The target is a YopX family protein from Enterococcus.

Target sequence: MIPRFRAWDKKTETIQEIESISFKEKKLVIDQKSVTWFNSDYIRNFGEVELMQSTGLKDKNGVGIFDGDVVLVNVSNGFDHLVNEKTVVQESEFHSGLICKSLASGMEYRVFKHKKMDYEYEVIGNIYENPDLLDSDLVEVD

Starting nanobody, numbered sequentially along the chain: DVQLQESGGGLVQAGGSLRLSCAASGSILSIHNVGWWRQAPGKEREFVARILSSGEIKLADSVKGRFTISIDSAENTLALQMNRLKPEDTAVYYCFAVRRSLYWGQGTQVTVSS

Folding the sequences together gives this model.
Amino acid sequence: MIPRFRAWDKKTETIQEIESISFKEKKLVIDQKSVTWFNSDYIRNFGEVELMQSTGLKDKNGVGIFDGDVVLVNVSNGFDHLVNEKTVVQESEFHSGLICKSLASGMEYRVFKHKKMDYEYEVIGNIYENPDLLDSDLVEVD
Amino acid sequence: DVQLQESGGGLVQAGGSLRLSCAASGSILSIHNVGWWRQAPGKEREFVARILSSGEIKLADSVKGRFTISIDSAENTLALQMNRLKPEDTAVYYCFAVRRSLYWGQGTQVTVSS
């Protein structure tokens, strides 16, 4: 799988698609066709952005799931039972790779690349554009 | 990776004031969203206040007019000034930060006696 990224651009306070990225030089070029009113340079150093790596998975609505997304997780199988569990996609504390971390419990749930284990995901926003999702009630629904 | 450490908690009588501080690893001005949650015994955690890197402030309705949130860039700390404290403000207060992930401090106890 070839990793894909988007960026939270600290300068403009927007999420931007990336045209190119150099890990050696620690720089990226913002995809200008996605920014119609952007009126300054499109080159960023890594310190000027927060990179949001794709999980390679889409949610139930065909929306790509990225690092920093706020995702509702639904599953009922022999191991897990979640109903609209509010999570943030982030790096695992225990492994390399992205997981869904529950806001209520702090538990980490895998982001499956295939529709196995009966997991269903719904992206409802992200930690940058939707800060109010992080300060809402953490009540679980049965 | 952001490490957070709260301080300034303690015991205060109703009507009194306390100032909480949260020290962050790295530049606090580079963090997208910083703020405070609290948890009273036997209750769920609740949002108190936050500041975005844009400067936008949000306070919970229960603390508006009494609490003020601010960043001290010289000290690289987040502060919560709590005035006109009530017994229902008694809780463990947690600092949080959002950068690549959501990070939490260990908490500081605030006790308001009547």

All structures and binding changes described here are a computational model's predictions, not experimental observations.

## Design 1

What does I31L, in the binder's CDR1, do to binding?

Prediction: It is predicted to improve binding and is carried forward. Neither side chain holds a steady contact with the target, so the effect is probably indirect. The neighboring binder residue H32 trades its packing on target W8 and its hydrogen bond to the Y128 backbone for contacts with target K10 and E50. Binder W37 leaves target D135.

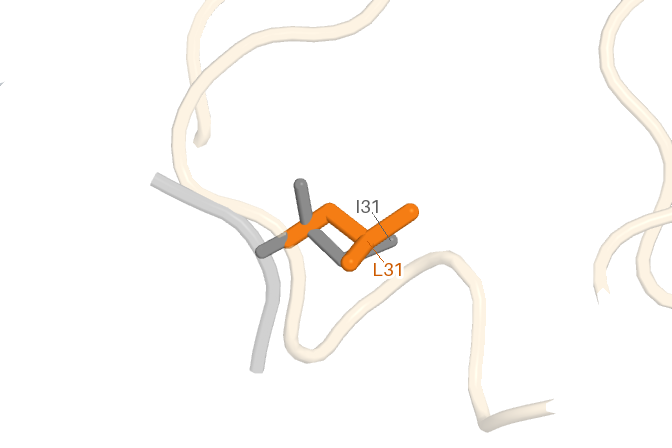
I31L, with no target residue near enough to draw; close-ups show old side chains in gray, new ones in orange and target residues in blue. Throughout, dashed lines are the polar contacts of just the one model drawn; some don't hold up in repeat predictions, and the text doesn't count them.

## Design 2

How does the best design so far respond to K58H in CDR2 with V98Y and R99Y in CDR3?

Prediction: Predicted affinity falls sharply, and the substitutions are dropped. Binder K58 formed a salt bridge with target D135, V98 packed on I127, and R99 hydrogen-bonded through its backbone to Y128. The variant cannot be placed reliably. Lost positive charge and added bulk are both plausible causes.

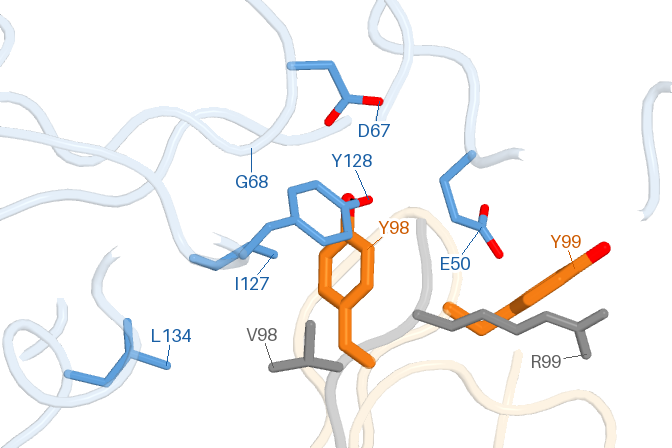
V98Y and R99Y with target E50, I127, Y128 and L134.

## Design 3

What follows from N33G in CDR1?

Prediction: It is predicted to weaken binding greatly, so N33 stays. The asparagine only grazed target P131 and L134, yet with glycine the binding mode becomes uncertain. Removing the side chain may loosen the loop or leave a gap beside these nonpolar residues.

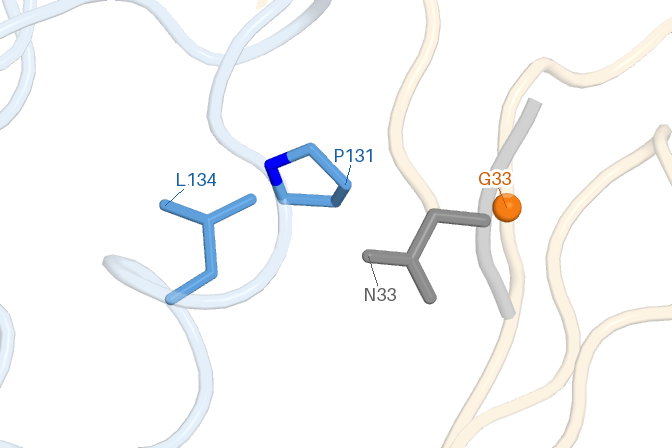
N33G with target P131 and L134.

## Design 4

How do L52P in CDR2 and R99K and S101W in CDR3 fare together?

Prediction: The variant is expected to be a much weaker binder and is set aside. Proline loses leucine's packing on target P131, while lysine keeps the backbone hydrogen bond to Y128. Tryptophan, replacing a barely engaged serine, packs on target D67, Q90 and E91, and binder R100 gains contacts with target L51. These additions evidently do not compensate, though no single substitution can be blamed.

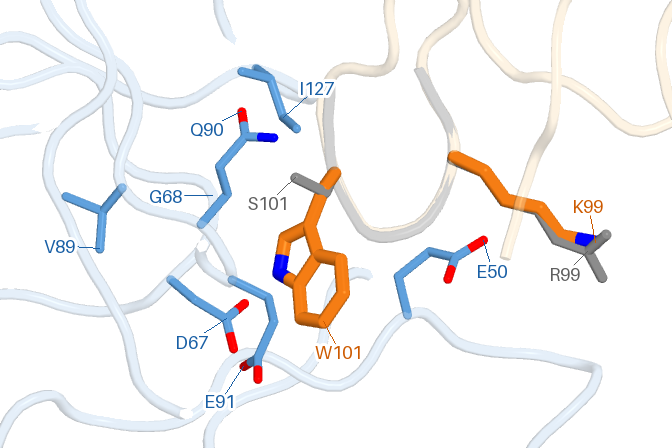
S101W and R99K with target E50, D67, Q90 and E91.

## Design 5

What is the effect of V98L alone, in CDR3?

Prediction: It is predicted to impair binding severely, and V98 is retained. Valine packed against target I127, whereas leucine yields no dependable model of the complex. Both are hydrophobic, so size or branching probably matters here.

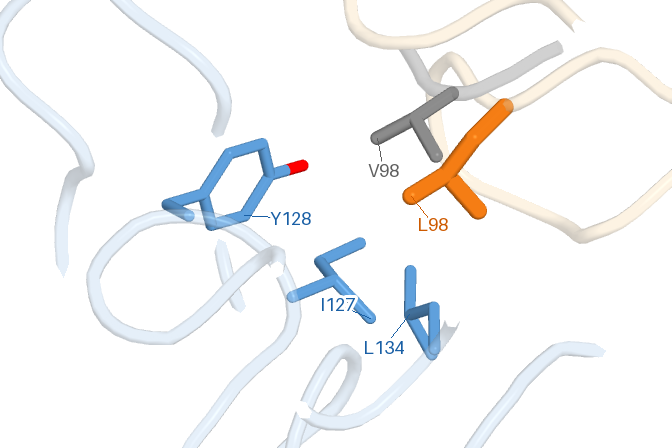
V98L with target I127, Y128 and L134.

## Design 6

What happens with R99H alone, also in CDR3?

Prediction: This design is predicted to bind more weakly and is not kept. The backbone hydrogen bond to target Y128 disappears, and histidine only brushes target E50. Binder H32 loses its contacts with target K10 and E50, although binder S101 gains packing on Q90. A shorter, mostly neutral side chain may suit this acidic neighborhood less well.

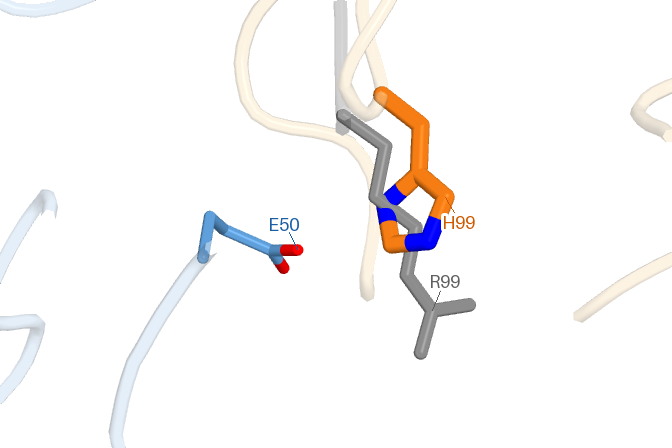
R99H with target E50.

## Design 7

What comes of combining R50S in CDR2 with S101A and L102M in CDR3?

Prediction: Predicted affinity falls steeply, leaving Design 1 in place. Binder R50 formed salt bridges with target D132 and D135, S101 lay loosely near Q90, and L102 packed on V88 with a backbone hydrogen bond to Q90. No reliable pose emerges for the variant. Serine cannot replace the salt bridges, which makes R50S a suspect.

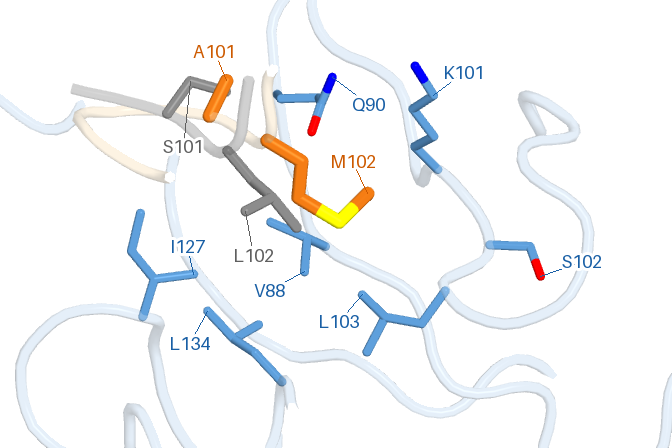
L102M and S101A with target V88, Q90, K101 and L103.

## Design 8

How does L52W in CDR2 affect binding?

Prediction: A far weaker binder is expected, so L52 remains. Leucine rested on target P131, but with tryptophan the binder's position is uncertain. The large ring may not fit against this helix.

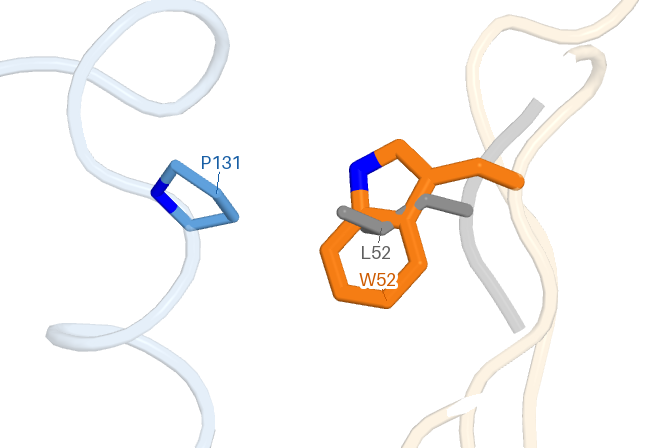
L52W with target P131.

## Design 9

What does L102M in CDR3 do on its own?

Prediction: It is predicted to strengthen binding and joins I31L in the best design so far. Methionine keeps the contacts with target V88 and Q90 and also reaches target K101 and L103, plausibly because it is longer and more flexible. Binder F96, R100 and S101 gain packing on target L103, E50 and Q90 respectively, while some contacts of binder H32, W37 and R100 are lost. Design 7's loss therefore probably came from its other substitutions.

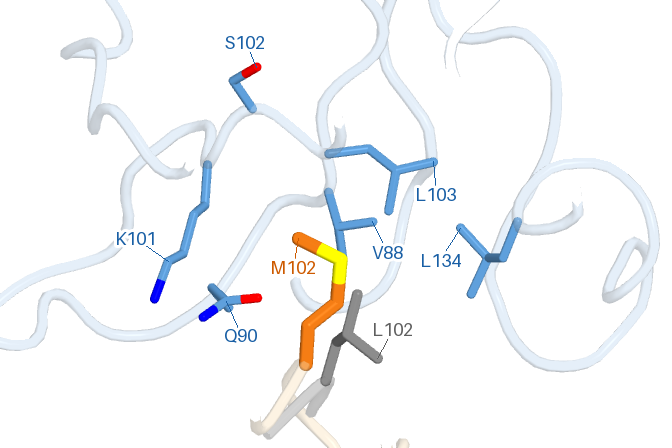
L102M with target V88, Q90, K101 and L103.

## Design 10

What is expected of L29S in CDR1?

Prediction: Predicted affinity falls a long way, and the substitution is discarded. Neither residue steadily touches the target. Binder F96 loses target L103, but H32 gains a hydrogen bond to the Y128 backbone, so the contacts explain little. Leucine may support the loop's shape from within.

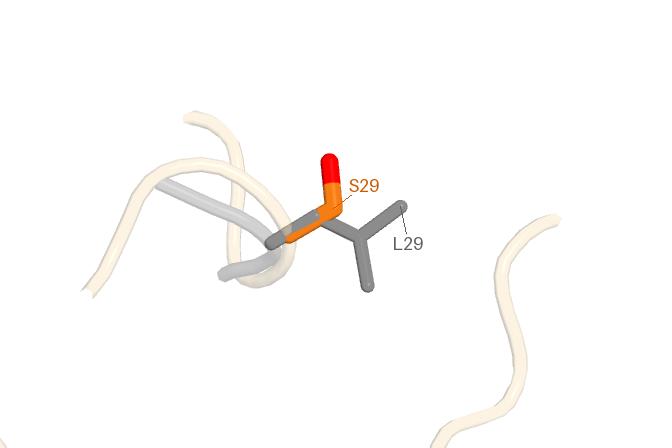
L29S, with no target residue near enough to draw.

## Design 11

How does the binder fare with H32F in CDR1?

Prediction: It is predicted to bind much more weakly, so H32 stays. Phenylalanine keeps the packing on target Y128 and adds W8, but binder F96 loses target L103 and binder R100 loses its salt bridge to E50. A ring unable to hydrogen-bond may seat the binder differently.

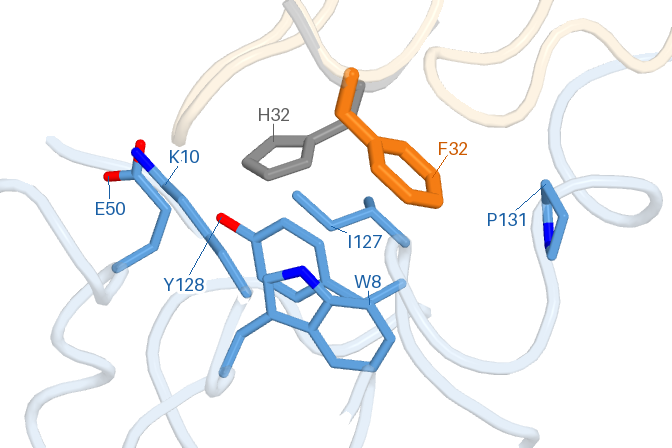
H32F with target W8, K10, E50 and Y128.

## Design 12

What does S101D in CDR3 bring?

Prediction: It is predicted to impair binding greatly and is not adopted. Aspartate still packs on target Q90 but puts a negative charge near target D67. That repulsion may shift CDR3, since binder R100 loses its hold on target E50 and F96 leaves L103.

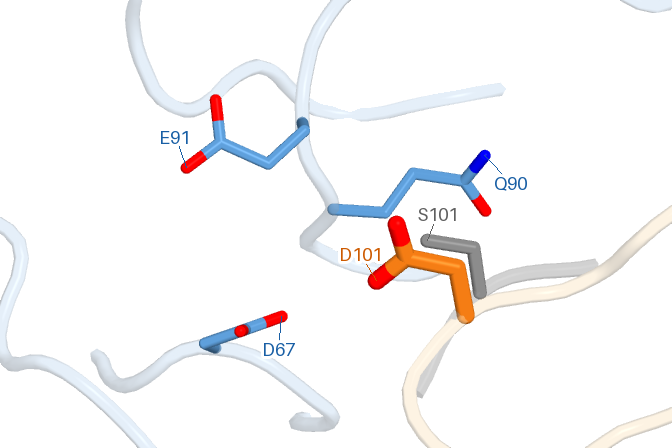
S101D with target D67, Q90 and E91.

## Design 13

What changes with L52I in CDR2?

Prediction: It is predicted to weaken binding, and leucine is kept. Both isomers pack on target P131, so the contacts do not explain the difference. Together with L52W, this suggests a site sensitive to shape.

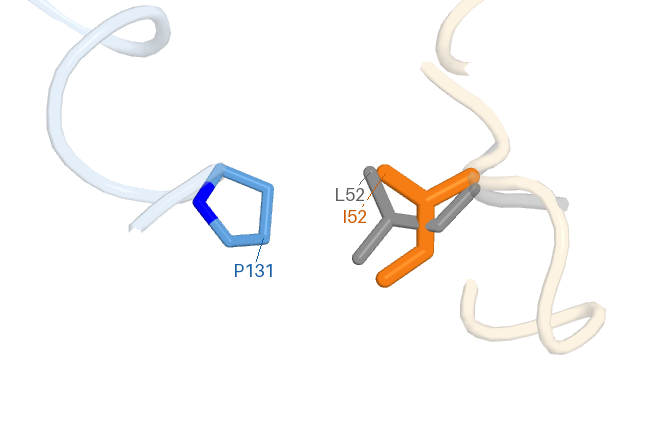
L52I with target P131.

## Design 14

How do N33I in CDR1, K58R in CDR2 and S101A in CDR3 act together?

Prediction: The variant is expected to be a stronger binder, and all three are carried forward. Isoleucine packs on target P131 and L134, which asparagine only skimmed. Arginine preserves lysine's packing and salt bridge with D135, and alanine still rests on Q90. Better nonpolar packing at binder position 33 is a reasonable explanation, but none of these substitutions is tested alone.

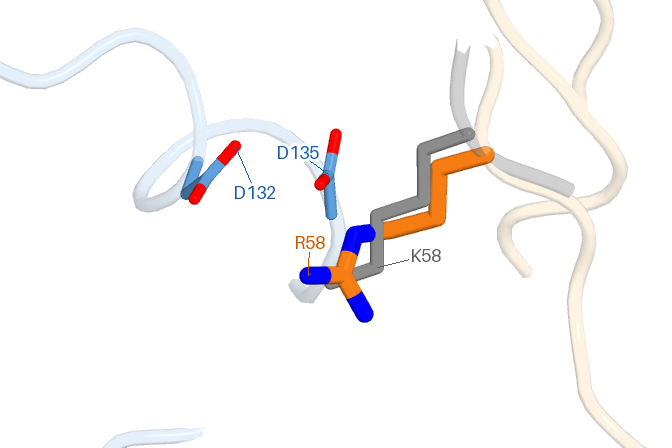
K58R with target D132 and D135.

## Design 15

What results from R50P in CDR2 with R99H and A101L in CDR3?

Prediction: Predicted affinity falls heavily, and Design 14 stands. Binder R50 paired with target D132 and D135, R99 with E50, and A101 packed on Q90. The variant finds no convincing placement. R99H was already unfavorable alone, and proline probably adds to the damage by removing more salt bridges and constraining the backbone.

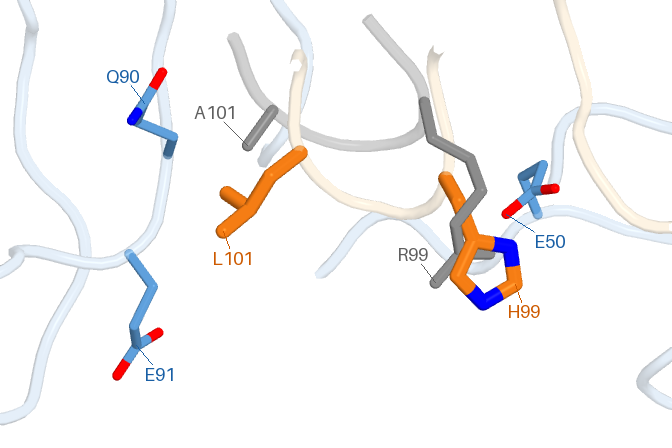
A101L and R99H with target E50, Q90 and E91.

## Design 16

What about R50N and R58G in CDR2 with R100K in CDR3?

Prediction: The set is predicted to weaken binding drastically and is dropped. Binder R50 and R58 supplied the salt bridges to the target's acidic helix, at D132 and D135, while R100 packed on E50. The new complex cannot be modelled with confidence. Losing both CDR2 charges seems the likelier cause, but R100K is not cleared.

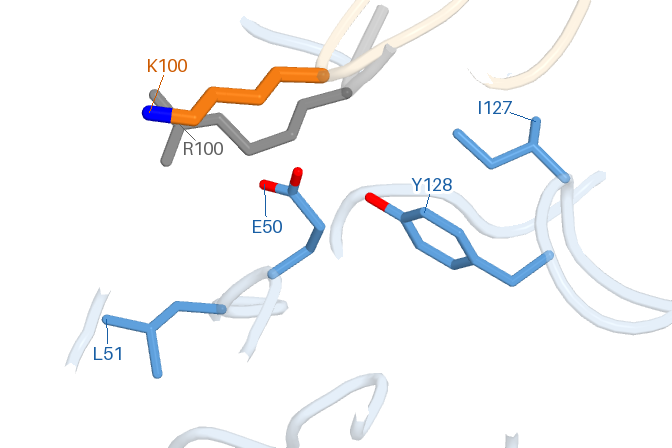
R100K, laid onto the earlier design's pose, with target E50, L51, I127 and Y128.

## Design 17

How do V98W, R100Y and M102V, all in CDR3, perform?

Prediction: This design is predicted to bind far more weakly and is not kept. Tryptophan extends beyond target I127 to G68, V88 and Q90 and hydrogen-bonds to Y128. Tyrosine keeps the packing on E50 and adds a hydrogen bond, but lacks arginine's charge. Valine retains target Q90 and L103 while losing V88 and K101. The cause cannot be isolated, but a wider footprint evidently does not ensure a better fit.

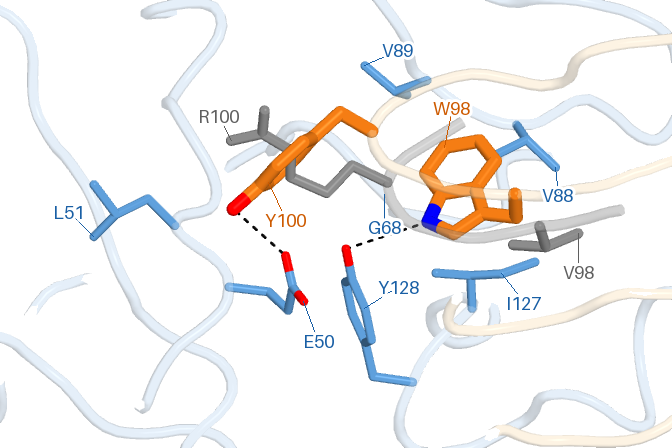
R100Y and V98W with target E50, G68, V88, I127 and Y128.

## What the target favors

The best overall is Design 14, carrying I31L, N33I, K58R, S101A and L102M. It is predicted to bind much more tightly than the starting nanobody.

Final sequence: DVQLQESGGGLVQAGGSLRLSCAASGSILSLHIVGWWRQAPGKEREFVARILSSGEIRLADSVKGRFTISIDSAENTLALQMNRLKPEDTAVYYCFAVRRAMYWGQGTQVTVSS

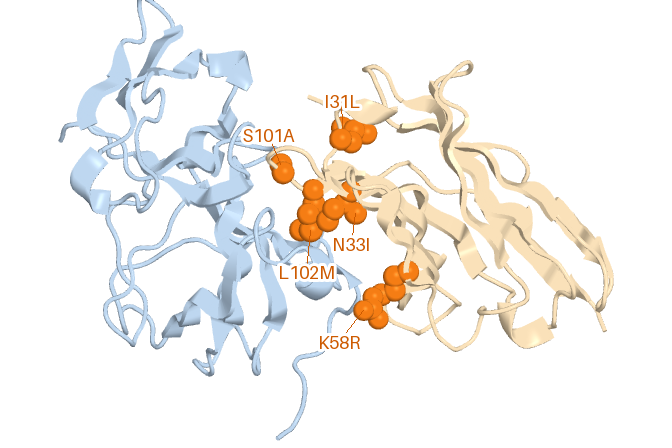
The final complex, with the target in pale blue, the binder in pale orange and side chains that differ from the start as orange spheres.

The predictions favor positive charge facing the target's acidic residues: binder R50 and R58 at D132 and D135, and R99, with R100 alongside, at E50. They favor closely fitted nonpolar side chains, with binder I33 and L52 on target P131, V98 on I127, and M102 across V88, K101 and L103. Histidine suits binder position 32, where it hydrogen-bonds to the target backbone at I127 and Y128, and a small, uncharged residue suits position 101 beside Q90. Leucine is preferred at binder positions 29 and 31, despite making no steady target contact.

The predictions argue against removing the positive charges, enlarging binder residues 52 or 98, putting glycine at 33, or placing an acid near target D67. Where the evidence comes only from combined substitutions, as at binder positions 50, 58 and 100, these preferences are less certain.